# Editing a nanobody against a SnoaL-like protein

The target is a SnoaL-like domain-containing protein from Xylariales fungi, or possibly one domain of it.

Target sequence: MSTMTTSTLLHDRLDSLYEVWQSLSPGSSSEDFKAFADFFSQDCTAWLLSMREHETPSIGRSGVIEGIQTAIQDSQIKARRVLKRFTDVTGSTISCEMQNSLTVHGKPLDPLYETAVVAFNDQGFITDFKLYSCRSAIVAIIQDVTGVGPYERHNECHKL

Starting nanobody: QVQLVESGGGLVQAEGSLRLSCLVSGDLFGLFSLGWYRQAPGKQREFVARIFSSGYTIYADSVRGRFTISKDNSKKTLYLQMGSLQPEDTAVYYCRLGIRSGYWGQGTQVTVSS

Predicted starting complex, target first:
């Protein structure tokens, strides 16, 4: 009798991906970013900055390397707590709900609730990675730090 | 079915070295990451090091630069080379299959004397 299911393996691989993600910083080496991308198939599709209508996904391992490098410049995962885990009926797609603590351009953001939906091939590589979160708090922090963003500014002169 | 068996623990003097081994039975060795954890008396079990299937490694800050995790896929064996050992490294050391699985070894005692 098997002591390990496909579901257990796939959730463990997703947790492993996040363990690597949590180890990444702007100073990480190309080898470190490659270790993140090694979880993905050659022809994968990944939405690492959440599913946004104006965002394009990372395509393939090289796209994932570039995508994770970009994501890490804006934010780092300081803590991750998995709230729930789900596996689809075929056993090849999983999801998890997470309560994360981030640093966004040096500012803390805690909590941030996110959901990852992840599909795997028969070899256990990620073929599709979709991150879902409400990015409004992240975007607001980025705008406060950089001065660039979509929200109205609190201290515009005409409002005085 | 998976069994993990640690060996190589013992008594060693401070600044000494020790190599732990973990034999992983079954066909899951290459599929999961493999990790070392430790538990000192009266403390919670803590992470020490992990090696991923790709060969990438991560370490707890307390052991970085002193410990080296490695594996031999042909022997289905996980290793922990421990150097510059200090009394605070005294603990029972456990190997683990994956991050969230319940597959642990029985542990091997490491005692570092001053």
């Amino acid at each position: 009798m098997s002591t390990m299911t496909t579901s257990t393996l796939l959730h463990d691989r997703l947790d492993s991906l996040y363990e690597v993600w949590q180890s990444l910083s702007p100073g990480s080496s190309s080898e470190d970013f490659k270790a993140f991308a090694d979880f993905f198939s050659q022809d994968c599709t990944a939405w690492l900055l959440s599913m946004r209508e104006h965002e394009t996904p990372s395509i393939g391992r090289s796209g994932v390397i570039e995508g994770i490098q970009t994501a890490i410049q804006d934010s780092q995962i300081k803590a991750r707590r998995v709230l729930k885990r789900f596996t689809d009926v075929t056993g090849s797609t999983i999801s998890c709900e997470m309560q994360n603590s981030l640093t966004v351009h040096g500012k803390p953001l805690d909590p941030l609730y996110e959901t990852a939906v992840v599909a795997f091939n028969d070899q256990g590589f990620i073929t599709d990675f979709k991150l879902y979160s409400c990015r409004s708090a992240i975007v607001a922090i980025i705008q406060d730090v950089t001065g660039v963003g979509p929200y109205e500014r609190h201290n515009e002169c005409h409002k005085l | 079915q998976v069994q993990l068996v640690e060996s190589g623990g013992g008594l060693v003097q401070a600044e000494g070295s020790l190599r732990l081994s973990c034999l992983v039975s079954g066909d899951l060795f290459g599929l999961f990451s493999l990790g070392w954890y430790r538990q000192a008396p009266g403390k919670q079990r803590e992470f020490v090091a992990r090696i991923f299937s790709s060969g990438y490694t991560i370490y707890a800050d307390s052991v970085r630069g002193r410990f080296t995790i490695s594996k031999d896929n042909s022997k289905k064996t996980l290793y922990l080379q421990m150097g510059s050992l200090q009394p605070e490294d005294t603990a029972v050391y456990y190997c683990r299959l994956g991050i969230r699985s319940g597959y642990w070894g029985q542990g091997t005692q490491v005692t570092v004397s001053s």

The site is mostly helical, spanning target Thr8 to Ser23 and Glu31 to Phe39. Numbering is sequential along each chain, with no antibody scheme. All structures and binding outcomes here are computer predictions, not measurements.

Edits are made to the binder, and each mutant is built on and compared with the best design so far.

## Gly98Pro

Q: Gly98 in CDR3 grazes target Asp12. If Gly98Pro were made, would predicted binding suffer?

A: Yes, badly. No reliable pose emerges, perhaps because the loop needs glycine's small size or flexibility.

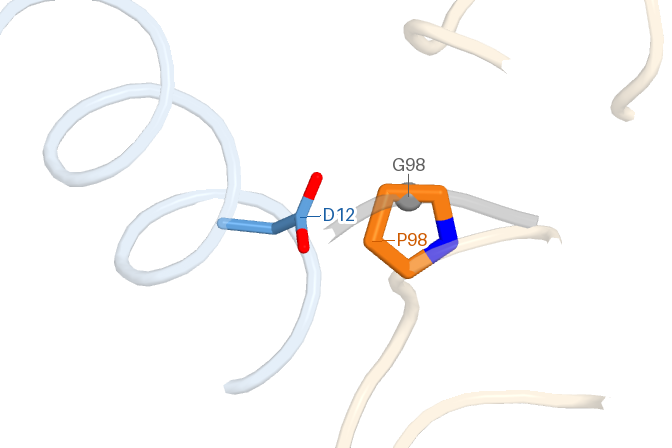
Gly98Pro overlaid on the earlier pose near target Asp12, with the old residue gray, the new orange and the target blue. These views use one predicted model apiece and draw its polar contacts as dashes; the text follows the consensus of the predictions, so the two can differ.

## Leu31Trp

Q: The backbone of Leu31 in CDR1 hydrogen-bonds to target Arg13. Is the Leu31Trp mutant predicted to bind more strongly?

A: No, it appears far weaker. Tryptophan keeps the bond and packs against target Leu9, Arg13, Gln123 and Gly124, but binder Arg50 loses its packing on target Glu19. The bulky ring may shift the binder's seating.

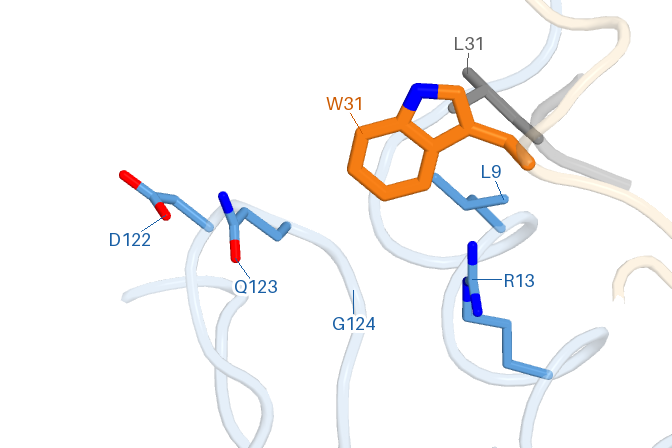
Leu31Trp with target Leu9, Arg13 and Gln123.

## Ile58Arg

Q: Ile58 in CDR2 rests against target Glu19. Would Ile58Arg strengthen the modelled grip?

A: No, it weakens it. Arginine hydrogen-bonds to that glutamate's backbone without forming a salt bridge. Binder Ser53 gains a bond to target Arg13, but binder Tyr56 trades its bond to target Asp32 for one to Ser23, and binder Arg50 stops packing on target Glu19. Nonpolar packing seems to suit position 58 better.

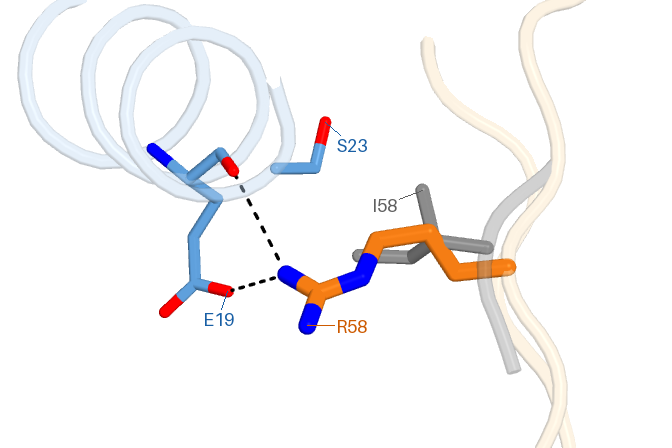
Ile58Arg with target Glu19 and Ser23.

## Leu31Gly

Q: Leu31 bonds to target Arg13 through its backbone. How does Leu31Gly rate for predicted binding?

A: Very harmful, most likely, with no dependable pose. Since tryptophan also fares badly, a medium-sized side chain may hold this loop in shape.

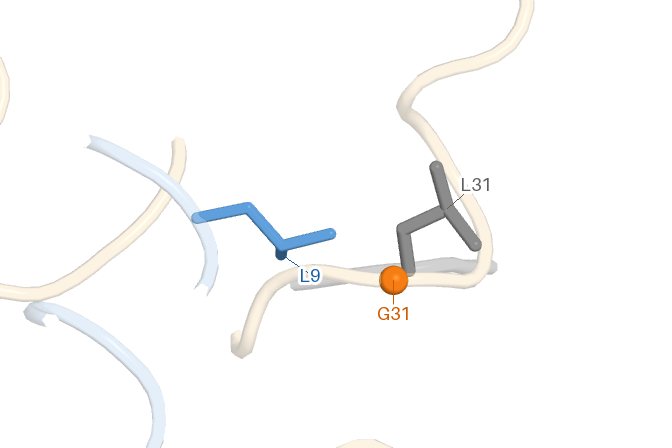
Leu31Gly beside target Leu9.

## Phe52Trp

Q: Phe52 in CDR2 lies against target Ser16, Glu19, Val20 and Phe39. With Phe52Trp, which way would predicted binding move?

A: Sharply downward, and the pose becomes uncertain. This partly hydrophobic patch probably lacks room for the larger ring.

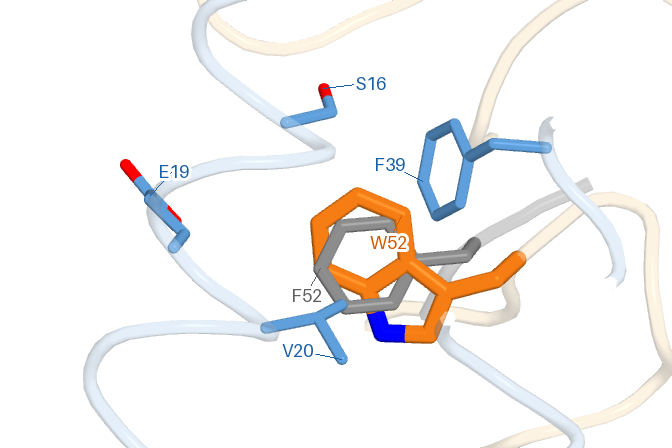
Phe52Trp with target Ser16, Glu19, Val20 and Phe39.

## Tyr56Leu + Tyr103Leu

Q: Tyr56 in CDR2 packs against target Val20, Asp32 and Ala35 and hydrogen-bonds to Asp32. Tyr103 in CDR3 touches target Met4. Does predicted binding survive Tyr56Leu + Tyr103Leu intact?

A: No, it weakens greatly, leaving no credible pose. This mutant alone cannot show which lost ring matters.

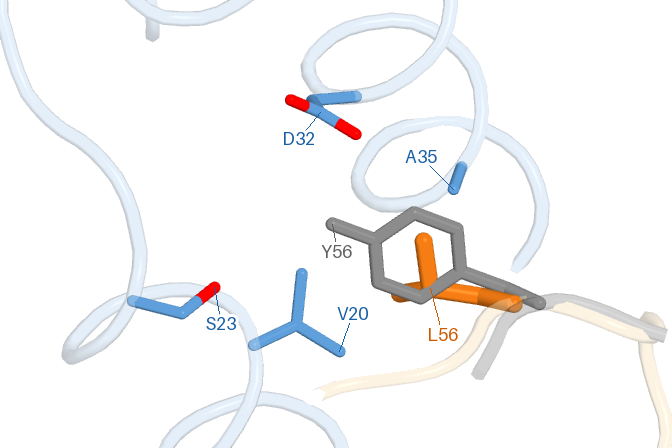
Tyr56Leu with target Val20, Ser23, Asp32 and Ala35.

## Tyr56Leu

Q: Tyr56 covers target Val20 and Ala35 and bonds to Asp32. If only Tyr56Leu were made, would predicted binding suffer?

A: Yes, severely, again without a reliable pose. This edit suffices to explain the pair's result, probably because leucine offers neither a flat ring nor a hydroxyl.

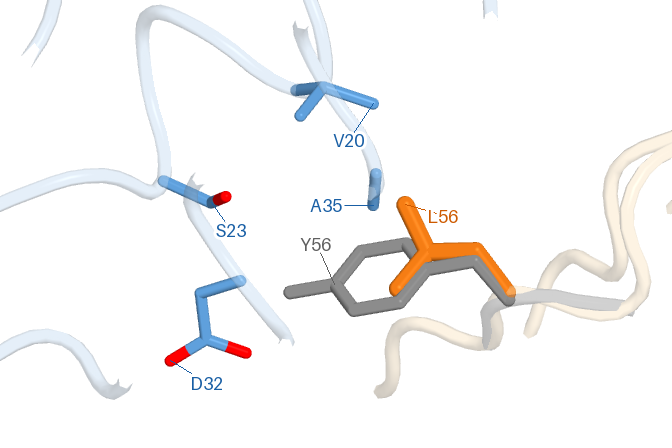
Tyr56Leu overlaid on the earlier pose near target Val20, Asp32 and Ala35.

## Phe32Ile

Q: Phe32 in CDR1 contacts target Met4, Leu9 and Asp12. Is the Phe32Ile mutant predicted to bind more strongly?

A: No, it appears weaker. Only the contact with target Leu9 remains. Isoleucine branches close to the backbone and may not reach far enough along the helix.

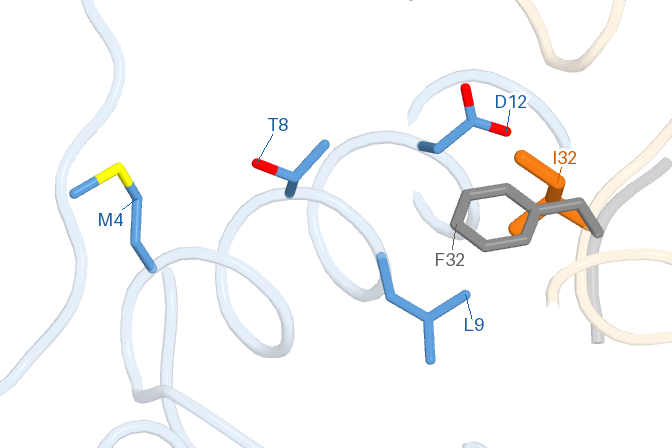
Phe32Ile with target Met4, Leu9 and Asp12.

## Ile58Leu

Q: Ile58 leans on target Glu19. Would Ile58Leu strengthen the modelled grip?

A: Yes, it does, and this mutant becomes the best design so far. Leucine touches the same glutamate, so the contacts don't explain the gain, though its shape may fit better.

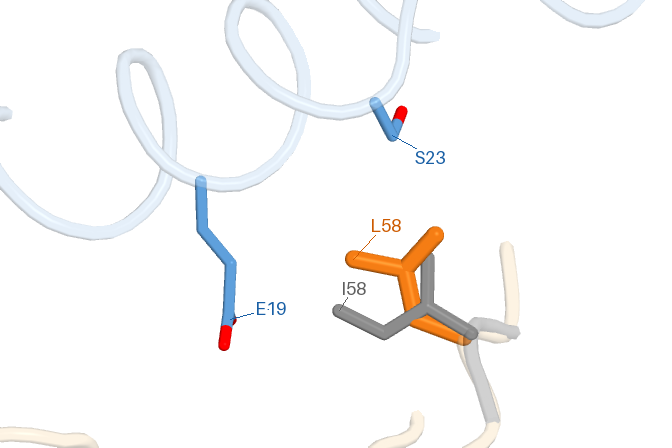
Ile58Leu with target Glu19 and Ser23.

## Gly98His + Ser101Val

Q: In CDR3, Gly98 brushes target Asp12 and Ser101 brushes target Met4. How does Gly98His + Ser101Val rate for predicted binding?

A: Very harmful, most likely. No trustworthy pose is found. Either edit could disturb the loop.

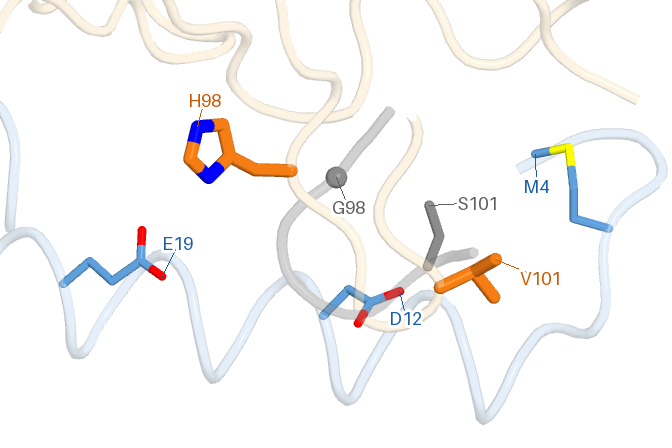
Gly98His + Ser101Val with target Met4, Asp12 and Glu19.

## Ile99Val + Arg100Ser

Q: Both CDR3 residues hydrogen-bond to target Asp12 through their backbones. Ile99 packs against target Asp15, Ser16 and Glu19. Arg100 lies along target His11, Asp12, Asp15 and the like-charged Arg85, forming a salt bridge with Asp15. With Ile99Val + Arg100Ser, which way would predicted binding move?

A: Upward, and both edits are carried forward. Valine keeps isoleucine's contacts. Serine keeps the backbone bond and adds hydrogen bonds to target Asp12 and Asp15, while binder Phe52 loses touch with target Glu19. Relieving repulsion from target Arg85 may outweigh the lost salt bridge, but neither edit is tested alone.

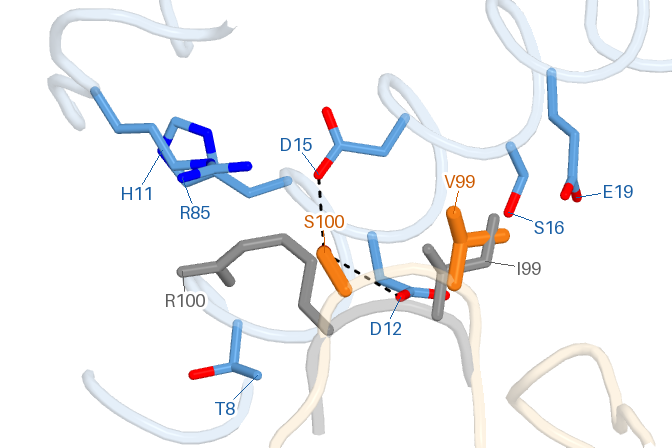
Ile99Val + Arg100Ser with target Asp12, Asp15, Glu19 and Arg85.

## Tyr56Phe

Q: Tyr56 sits on target Val20, Asp32 and Ala35, hydrogen-bonding to Asp32. Does predicted binding survive Tyr56Phe intact?

A: No, it weakens. The ring keeps its packing but loses the hydrogen bond. Binder Phe52 regains target Glu19 and the backbone of binder Ser101 bonds to target Asp12, evidently too little to compensate. Given leucine's larger loss, both ring and hydroxyl seem useful.

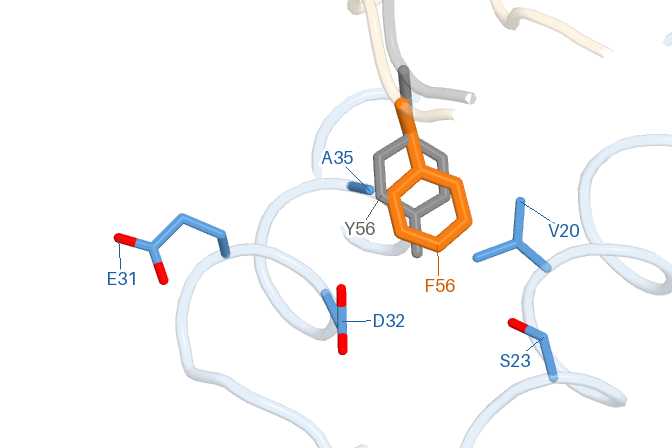
Tyr56Phe with target Val20, Asp32 and Ala35.

## Arg50Gly + Gly98Val

Q: Arg50 in CDR2 packs against target Glu19 and forms a salt bridge with it, while Gly98 skims target Asp12. If Arg50Gly + Gly98Val were made, would predicted binding suffer?

A: Yes, heavily, and no convincing pose remains. Losing the charge pair, crowding position 98 or both could be responsible.

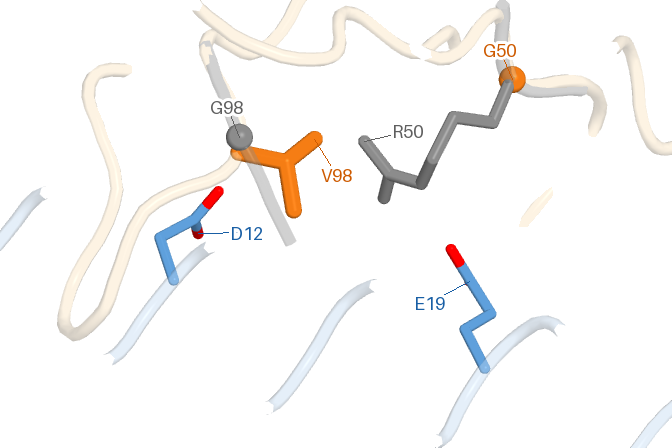
Arg50Gly + Gly98Val overlaid on the earlier pose near target Asp12 and Glu19.

## Phe32Arg

Q: Phe32 now rests on target Leu9 and Asp12. Is the Phe32Arg mutant predicted to bind more strongly?

A: No, it appears much weaker. Arginine keeps both contacts and forms a salt bridge with target Asp12, but binder Ser100 loses a hydrogen bond to that aspartate. Arginine may compete with CDR3 there, and its charge probably suits target Leu9 poorly.

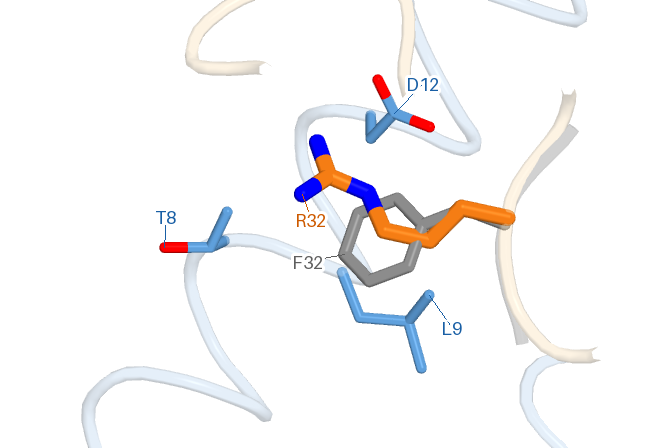
Phe32Arg with target Thr8, Leu9 and Asp12.

## Gly98His

Q: Gly98 makes only glancing contact with target Asp12. Would Gly98His alone strengthen the modelled grip?

A: No, it weakens it drastically, with no reliable pose. This edit could account for the earlier loss alongside Ser101Val. Every replacement of Gly98 fares badly, suggesting a need for its size or backbone freedom.

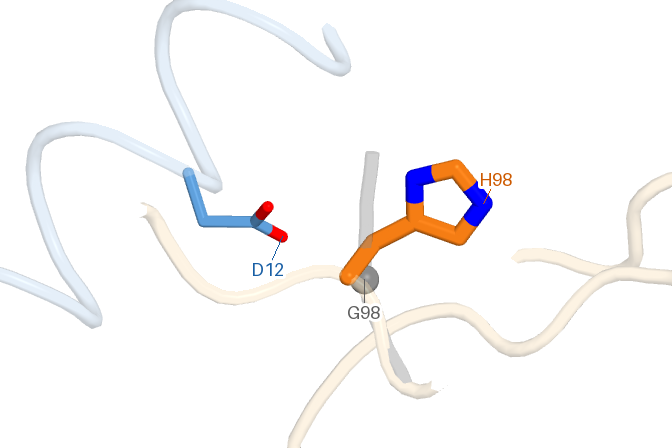
Gly98His overlaid on the earlier pose near target Asp12.

## Phe32Leu + Tyr56Phe

Q: Phe32 touches target Leu9 and Asp12, while Tyr56 packs on target Val20, Asp32 and Ala35 and bonds to Asp32. How does Phe32Leu + Tyr56Phe rate for predicted binding?

A: Neutral, most likely, so neither edit is kept. Phe56 again lacks the hydrogen bond, while Leu32 reaches target Met4, Leu9, Asp12 and Arg13. Binder Ser54, Ser101 and Tyr103 gain contacts, and binder Arg50 and Leu58 stop packing on target Glu19. Because Tyr56Phe alone is harmful, leucine's wider nonpolar contact may offset the loss.

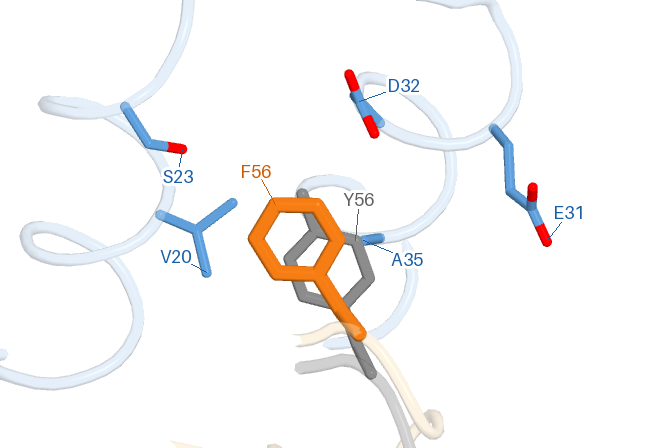
Tyr56Phe with target Val20, Asp32 and Ala35.

## Phe32Trp

Q: Phe32 lies against target Leu9 and Asp12. With Phe32Trp, which way would predicted binding move?

A: Upward, and the edit is kept. Tryptophan retains both contacts and adds target Thr8, probably covering more helix with its broad ring. Binder Leu28 also meets target Leu9, binder Phe52 regains target Glu19, and binder Ser53 hydrogen-bonds to target Arg13.

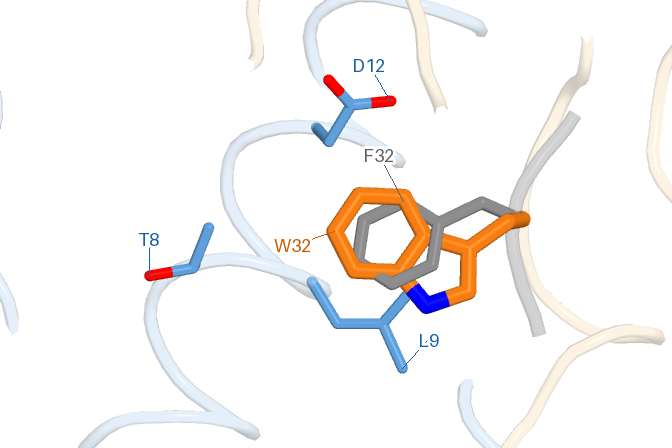
Phe32Trp with target Thr8, Leu9 and Asp12.

## The resulting design

The best design overall carries Phe32Trp + Ile58Leu + Ile99Val + Arg100Ser. Its interface is confidently modelled, and it is predicted to bind far better than the starting nanobody.

Final sequence: QVQLVESGGGLVQAEGSLRLSCLVSGDLFGLWSLGWYRQAPGKQREFVARIFSSGYTLYADSVRGRFTISKDNSKKTLYLQMGSLQPEDTAVYYCRLGVSSGYWGQGTQVTVSS

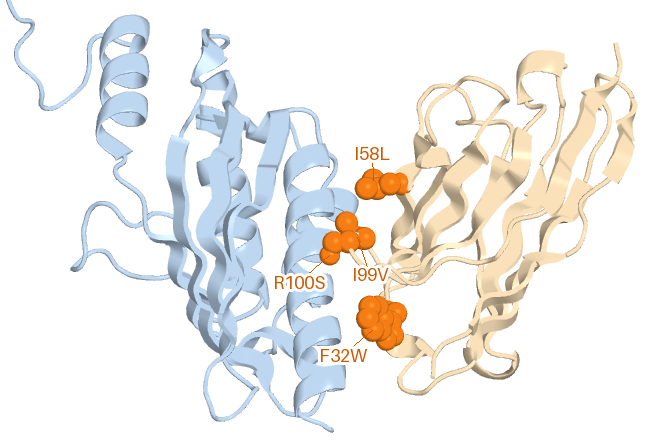
The final complex, target pale blue and binder pale orange, with changed side chains as orange spheres.

## What this target wants

The predictions favor broad, largely nonpolar coverage of target Thr8, Leu9 and Asp12, best supplied by tryptophan at binder position 32, with leucine next door at 31. Target Asp12 and Asp15 take hydrogen bonds from CDR3, where Val99 and Ser100 work as a pair and Gly98 appears to shape the loop.

In CDR2, they favor Phe52 against target Val20 and Phe39, and Tyr56 with its hydroxyl bonded to target Asp32. Target Glu19 is met by nonpolar Leu58 and by a salt bridge from Arg50, whose worth is never tested alone.

They disfavor replacing Gly98, tryptophan at binder positions 31 or 52, glycine at 31, isoleucine at 32, and losing the ring or hydroxyl at 56. Although the site is acidic, arginine at 32 or 58 lowers predicted binding, and a positive charge near target Arg85 may be best avoided.